Target, a PH domain-containing protein from Microbacteriaceae: MKNTDEINEWLSELKSERKSLVTKQMVLGNTGAMGALTWVLDTKADDEAVRLKINELEVKRNESMADEMAGVGYGAMIEALKWVLRPQ

Starting binder, a 126-residue nanobody numbered sequentially along its chain: EVQLVESGGGLVQAGDSLRLSCTASGRISSNYAMAWFRQAPGKEREFVSVIRSSDGTTDYADSVRGRFSISADSAKNTVYLQMNSLKPEDTAVYYCAVTPAPWLGPSRLREFADHWGQGTQVTVSS

The site was mostly helical, combining the target's hydrophobic Trp10, Met26 and Trp83 with its acidic Glu9, Glu13, Glu17, Glu68 and Glu79. The binder reached it through CDR2 and CDR3, with Trp103 lying against target Trp10, Gly29, Ala33 and Ala76. All structures and binding effects here were computed, not measured. Each mutant changed the template, the best binder so far.

## Mutant 1

Modelling leucine in place of Pro100 and isoleucine in place of Glu111 suggested far poorer binding. In the template, these CDR3 residues had packed against target Glu79 and hydrogen-bonded to target Trp83, respectively. No reliable pose emerged, perhaps because the loop lost both proline's rigidity and a polar contact.

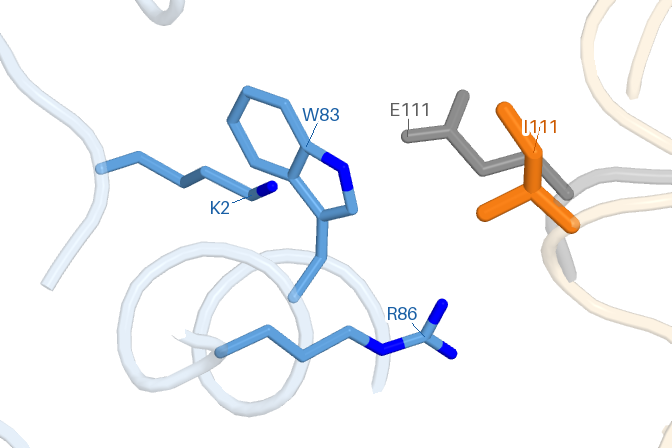
Isoleucine in place of Glu111 near target Trp83 and Arg86, with the old side chain gray, the new one orange and target residues blue. Only one of the repeated predictions is pictured each time, with dashes for its possible hydrogen bonds; the text counts only contacts that most of the models share.

## Mutant 2

With arginine in place of Pro100 and methionine in place of Glu111, predicted binding was weaker than the template's. Arginine might have suited target Glu79, but methionine could not reproduce the carboxylate's hydrogen bond, and the pose was uncertain.

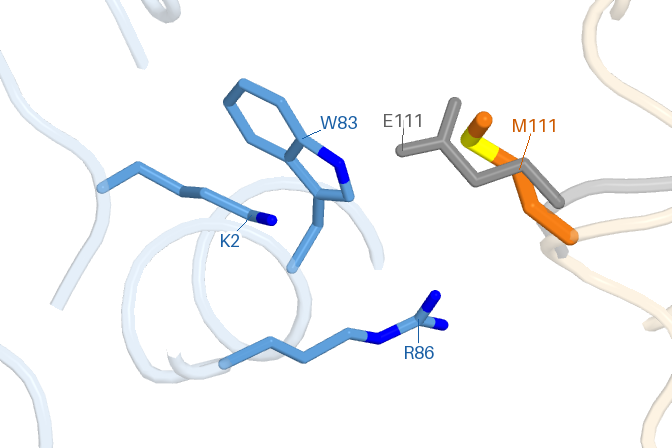
Methionine in place of Glu111, near target Trp83 and Arg86.

## Mutant 3

For threonine in place of Asp55 and glutamate in place of Ser107, the prediction was, in short, much worse. Asp55 in CDR2 had hydrogen-bonded to target Thr23, while Ser107 in CDR3 grazed target Glu13 and Glu17. Repulsion from those acids was plausible, though no dependable pose confirmed it.

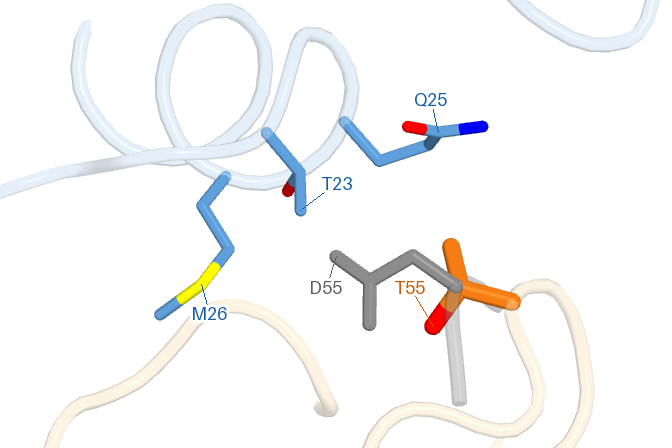
Threonine in place of Asp55, near target Thr23, Gln25 and Met26.

## Mutant 4

The mutant with lysine in place of Ser54 and threonine in place of Ser107 was expected to bind about as strongly as the template. Lys54 turned a glancing CDR2 contact with target Glu68 into a salt bridge, Asp55 gained a hydrogen bond to target Gln25, and Thr107 remained peripheral. Exposed polar contacts often barely repay the cost of displacing water. The template was kept.

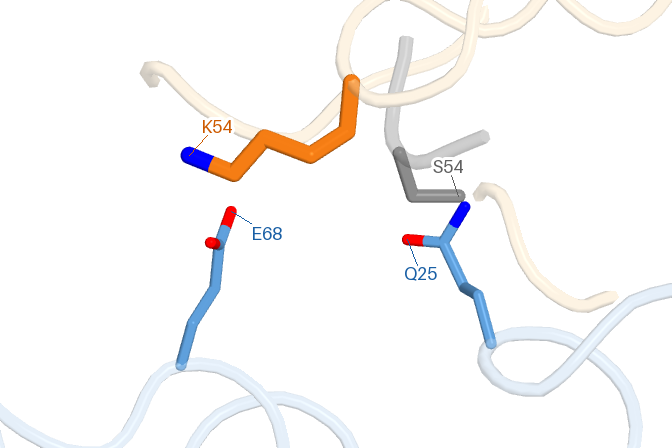
Lysine in place of Ser54, near target Gln25 and Glu68.

## Mutant 5

With glycine in place of Ser54 and tryptophan in place of Phe112, predicted affinity fell sharply. Ser54 had made little contact, whereas Phe112 in CDR3 had rested against target Trp10 and Trp83. The larger ring may not have fitted there, but the model could not place this binder reliably.

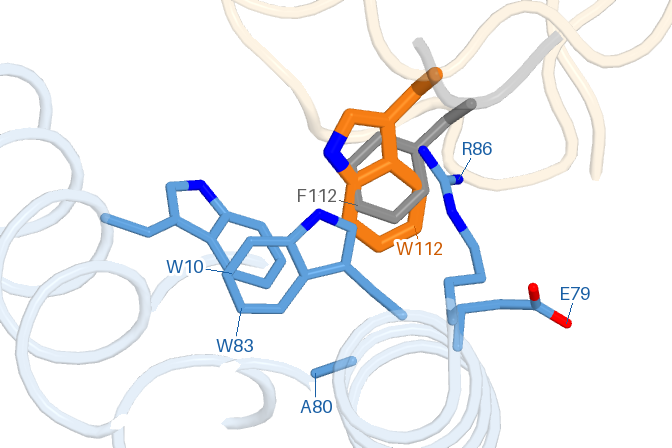
Tryptophan in place of Phe112, near target Trp10 and Trp83.

## Mutant 6

Modelling asparagine in place of Leu104 and valine in place of Phe112 pointed to much poorer binding. Both original CDR3 side chains had covered target Trp10. The pose became uncertain, possibly because a polar amide and a short branch offered less hydrophobic surface.

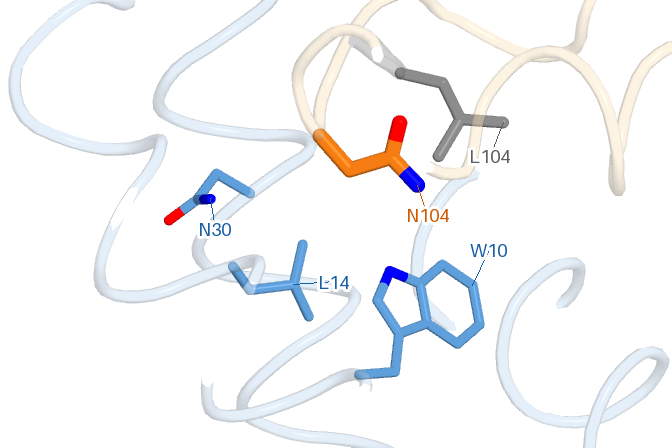
Asparagine in place of Leu104, near target Trp10, Leu14 and Asn30.

## Mutant 7

With isoleucine in place of Asp55 and histidine in place of Arg108, computed binding was far weaker than the template's. Arg108 in CDR3 had both packed against target Trp10 and formed a salt bridge with target Glu13. Shorter, mostly neutral histidine probably could not do both, although without a trustworthy pose the two changes could not be separated.

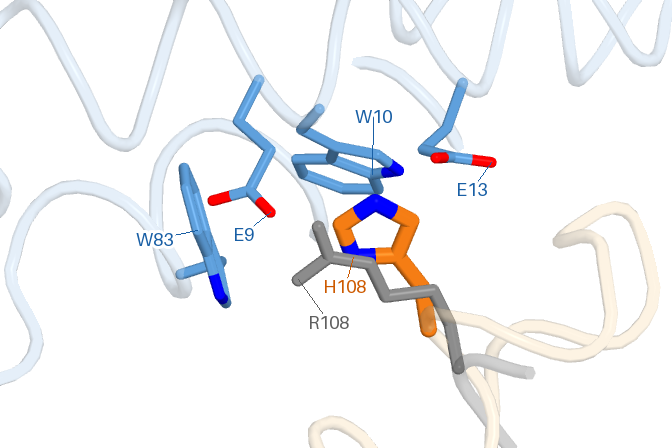
Histidine in place of Arg108, near target Glu9, Trp10 and Glu13.

## Mutant 8

For phenylalanine in place of Pro102 and arginine in place of Ser107, the prediction was, in a word, better. Pro102 in CDR3 had made no lasting contact, but Phe102 lay against target Gln25, Met26 and Val72, and Trp103 also reached Met26. Arg107 found no steady partner, and binder Asp114 came close to the like-charged target Glu79. Added hydrophobic packing was the likeliest benefit. This mutant became the template.

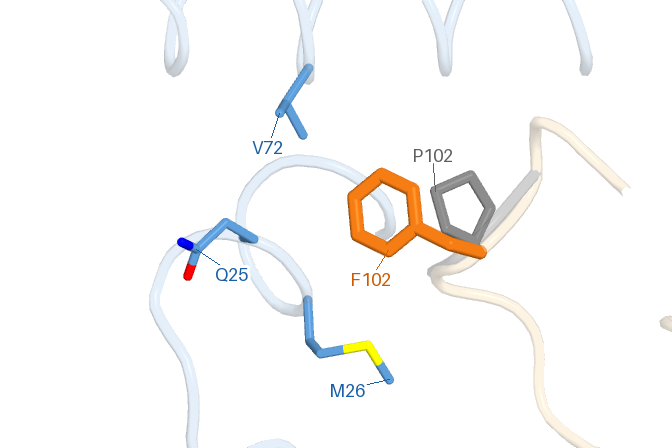
Phenylalanine in place of Pro102, near target Gln25, Met26 and Val72.

## Mutant 9

The mutant with serine in place of Gly105 and methionine in place of Arg108 was expected to bind far less strongly. Methionine could not keep the salt bridge to target Glu13. Gly105 had only brushed target Glu17 but may have shaped CDR3. No convincing pose was found.

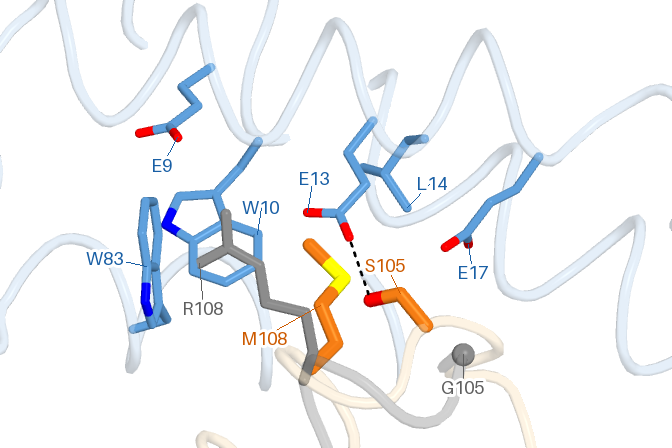
Methionine in place of Arg108 and serine in place of Gly105, near target Trp10, Glu13 and Glu17.

## Mutant 10

With lysine in place of Arg52 and tyrosine in place of Phe112, predicted affinity dropped steeply. Both changes were conservative, yet the pose was unresolved. Lysine lacked the flat guanidinium of Arg52, the CDR2 residue that had met target Met26, and tyrosine's hydroxyl may have been unwelcome beside target Trp10 and Trp83.

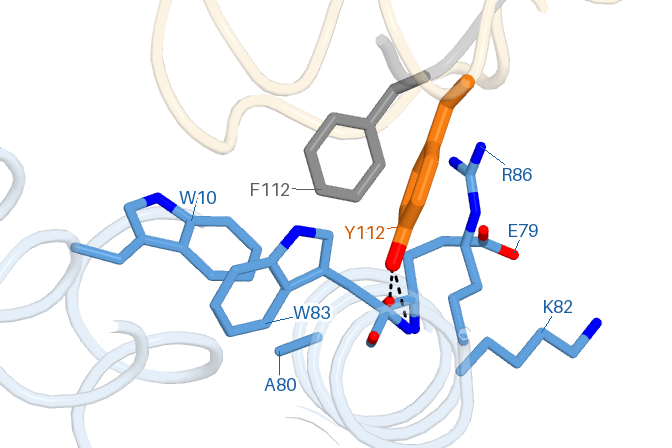
Tyrosine in place of Phe112, near target Trp10, Glu79 and Trp83.

## Mutant 11

Modelling valine in place of Asp55 and histidine in place of Asp114 suggested better binding. Val55 still packed against target Thr23, so the lost hydrogen bond appeared dispensable. His114 in CDR3 made no steady contact but removed the negative charge beside target Glu79, plausibly easing repulsion. Binder Ser30 gained a backbone hydrogen bond to target Gln25, Phe102 shifted onto target Gly29 and Ala76, and Trp103 left target Met26. Both changes entered the template.

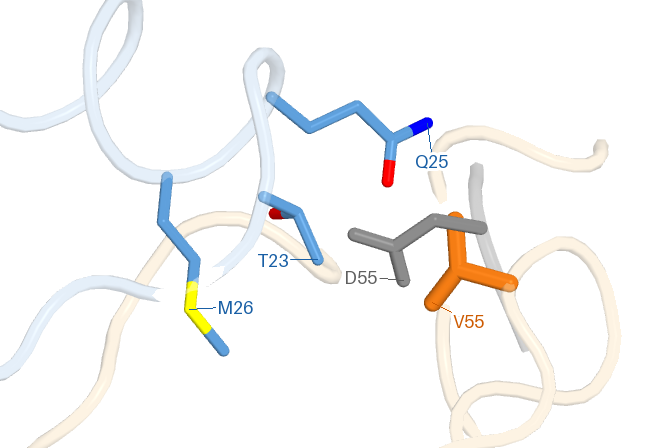
Valine in place of Asp55, near target Thr23, Gln25 and Met26.

## Mutant 12

With tryptophan in place of Phe102 and arginine in place of Phe112, computed binding was much weaker than the template's. Tryptophan may have crowded target Gly29 and Ala76, while arginine put a charge where a ring had met target Trp10, Glu79 and Trp83. The binder's placement was uncertain.

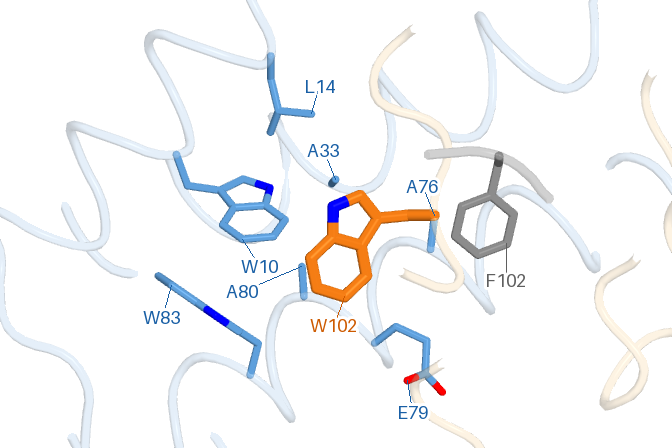
Tryptophan in place of Phe102, near target Trp10, Ala33 and Ala76.

## Mutant 13

For phenylalanine in place of Glu111 and arginine in place of Phe112, the prediction was far worse. Position 111 lost its hydrogen-bonding side chain beside target Trp83, and a ring there apparently did not replace the one removed next door. No reliable pose resulted.

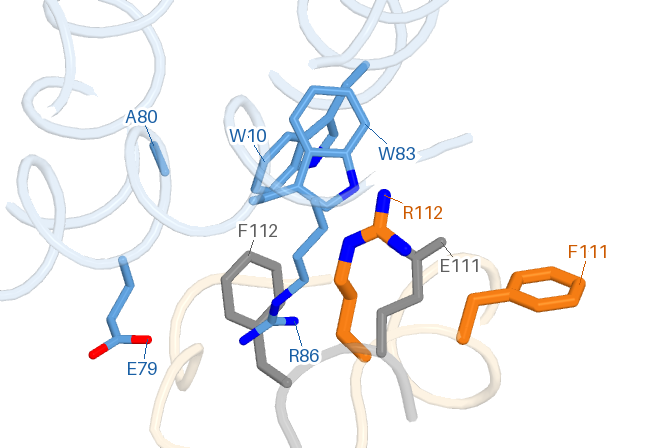
Arginine in place of Phe112 and phenylalanine in place of Glu111, near target Trp10, Trp83 and Arg86.

## Mutant 14

The mutant with glutamate in place of Arg52 and alanine in place of Val55 was expected to bind much less strongly. Both shorter side chains probably gave up packing, against target Met26 and Thr23 respectively, and glutamate added negative charge facing an acidic site. The pose remained in doubt.

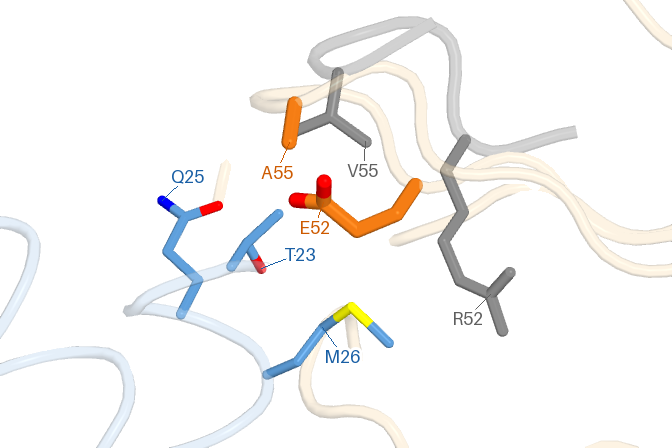
Alanine in place of Val55 and glutamate in place of Arg52, near target Thr23, Gln25 and Met26.

## Mutant 15

With asparagine in place of Phe102 and lysine in place of Arg108, predicted affinity decreased greatly. Lys108 retained contact with target Trp10 and the salt bridge to target Glu13. Asn102, however, left target Gly29 and Ala76 and only grazed target Met26. Binder Ser30 lost its hydrogen bond, and Leu104 lost packing against target Glu17 and Leu21. Losing the ring seemed the likelier cause, although it was not isolated.

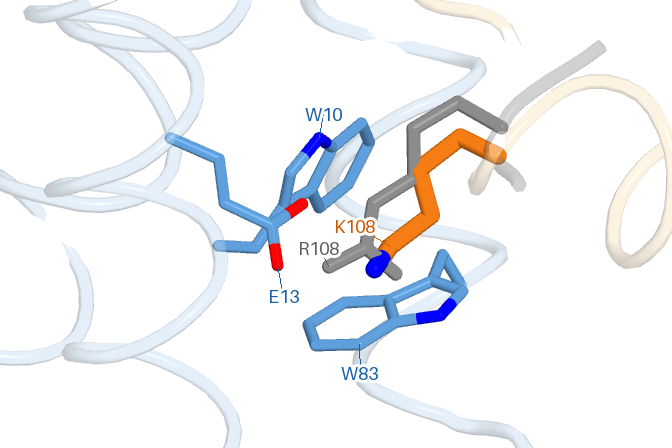
Lysine in place of Arg108, near target Trp10, Glu13 and Trp83.

## Mutant 16

Modelling leucine in place of Ile28 and valine in place of Leu104 indicated better binding. Position 28 in CDR1 had no steady contact before or after. Val104 gave up target Glu17 and Leu21 and just reached target Trp10, so neither residue's own contacts explained the gain. Binder Arg107, however, formed a salt bridge with target Glu13, perhaps as the loop resettled. Both changes were carried forward.

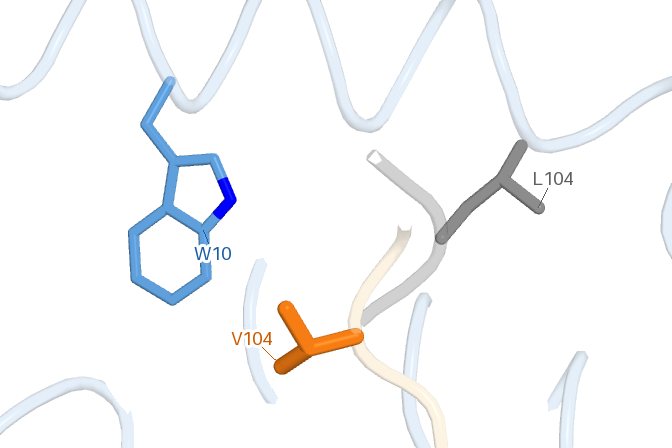
Valine in place of Leu104 near target Trp10, with the old binder laid onto the new pose.

## Mutant 17

With isoleucine in place of Asn31 and tryptophan in place of Arg108, computed binding was far weaker than the template's. Asn31 in CDR1 had only skirted target Glu68 and Val72, but Arg108 had bridged target Glu9 and Glu13, which neutral tryptophan could not do. No dependable pose emerged.

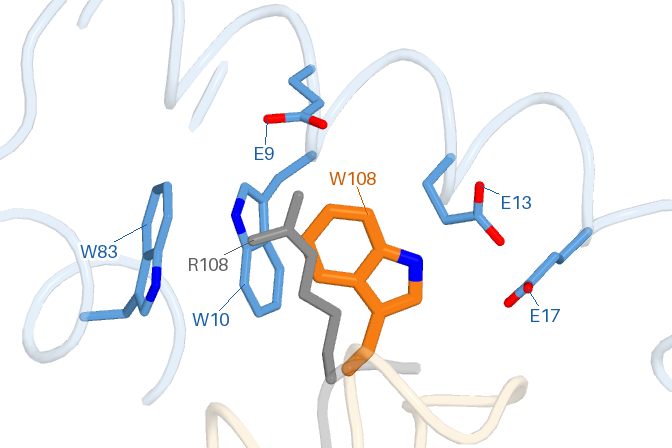
Tryptophan in place of Arg108, near target Glu9, Trp10 and Glu13.

## Mutant 18

For aspartate in place of Gly105 and serine in place of Phe112, the prediction was much worse. Aspartate likely brought a like charge toward target Glu17, and serine was probably too small to cover target Trp10 and Trp83. The pose was unreliable.

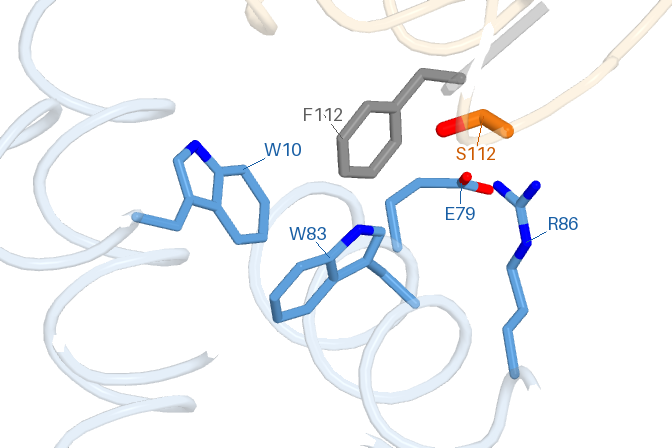
Serine in place of Phe112 near target Trp10 and Trp83, with the mutant laid onto the template's pose.

## Final design

Mutant 16 was the best overall, with a confidently modelled interface and predicted binding far better than at the start. It carried the new Leu28, Val55, Phe102, Val104, Arg107 and His114.

Its sequence was: EVQLVESGGGLVQAGDSLRLSCTASGRLSSNYAMAWFRQAPGKEREFVSVIRSSVGTTDYADSVRGRFSISADSAKNTVYLQMNSLKPEDTAVYYCAVTPAFWVGPRRLREFAHHWGQGTQVTVSS

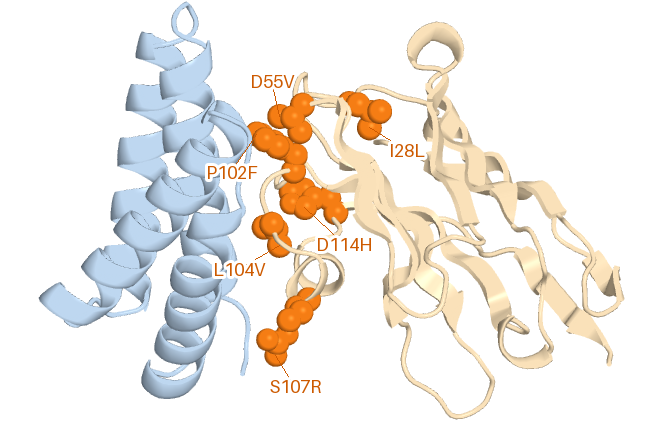
The whole final complex, with the target pale blue, the binder pale orange and side chains differing from the start as orange spheres.

The predictions favored a hydrophobic CDR3 core: Phe102 against target Gln25, Met26 and Val72, Trp103 across target Trp10, Met26, Gly29, Ala33 and Ala76, and Phe112 against target Trp10 and Trp83. Around it, they favored positive or neutral partners for the target's acids, with Arg107 at Glu13, Arg108 at Glu9 and Glu13, and His114 hydrogen-bonded to Glu79. In CDR2, Arg52 and the small hydrophobic Val55 covered target Met26 and Thr23.

Because changes came in pairs, individual preferences remained inferences. Still, every mutant replacing binder Arg52, Pro100, Gly105, Arg108, Glu111 or Phe112 was predicted to bind worse. The predictions thus favored keeping those residues, and avoiding new acidic side chains near the target's glutamates or any exchange of phenylalanine at positions 102 and 112.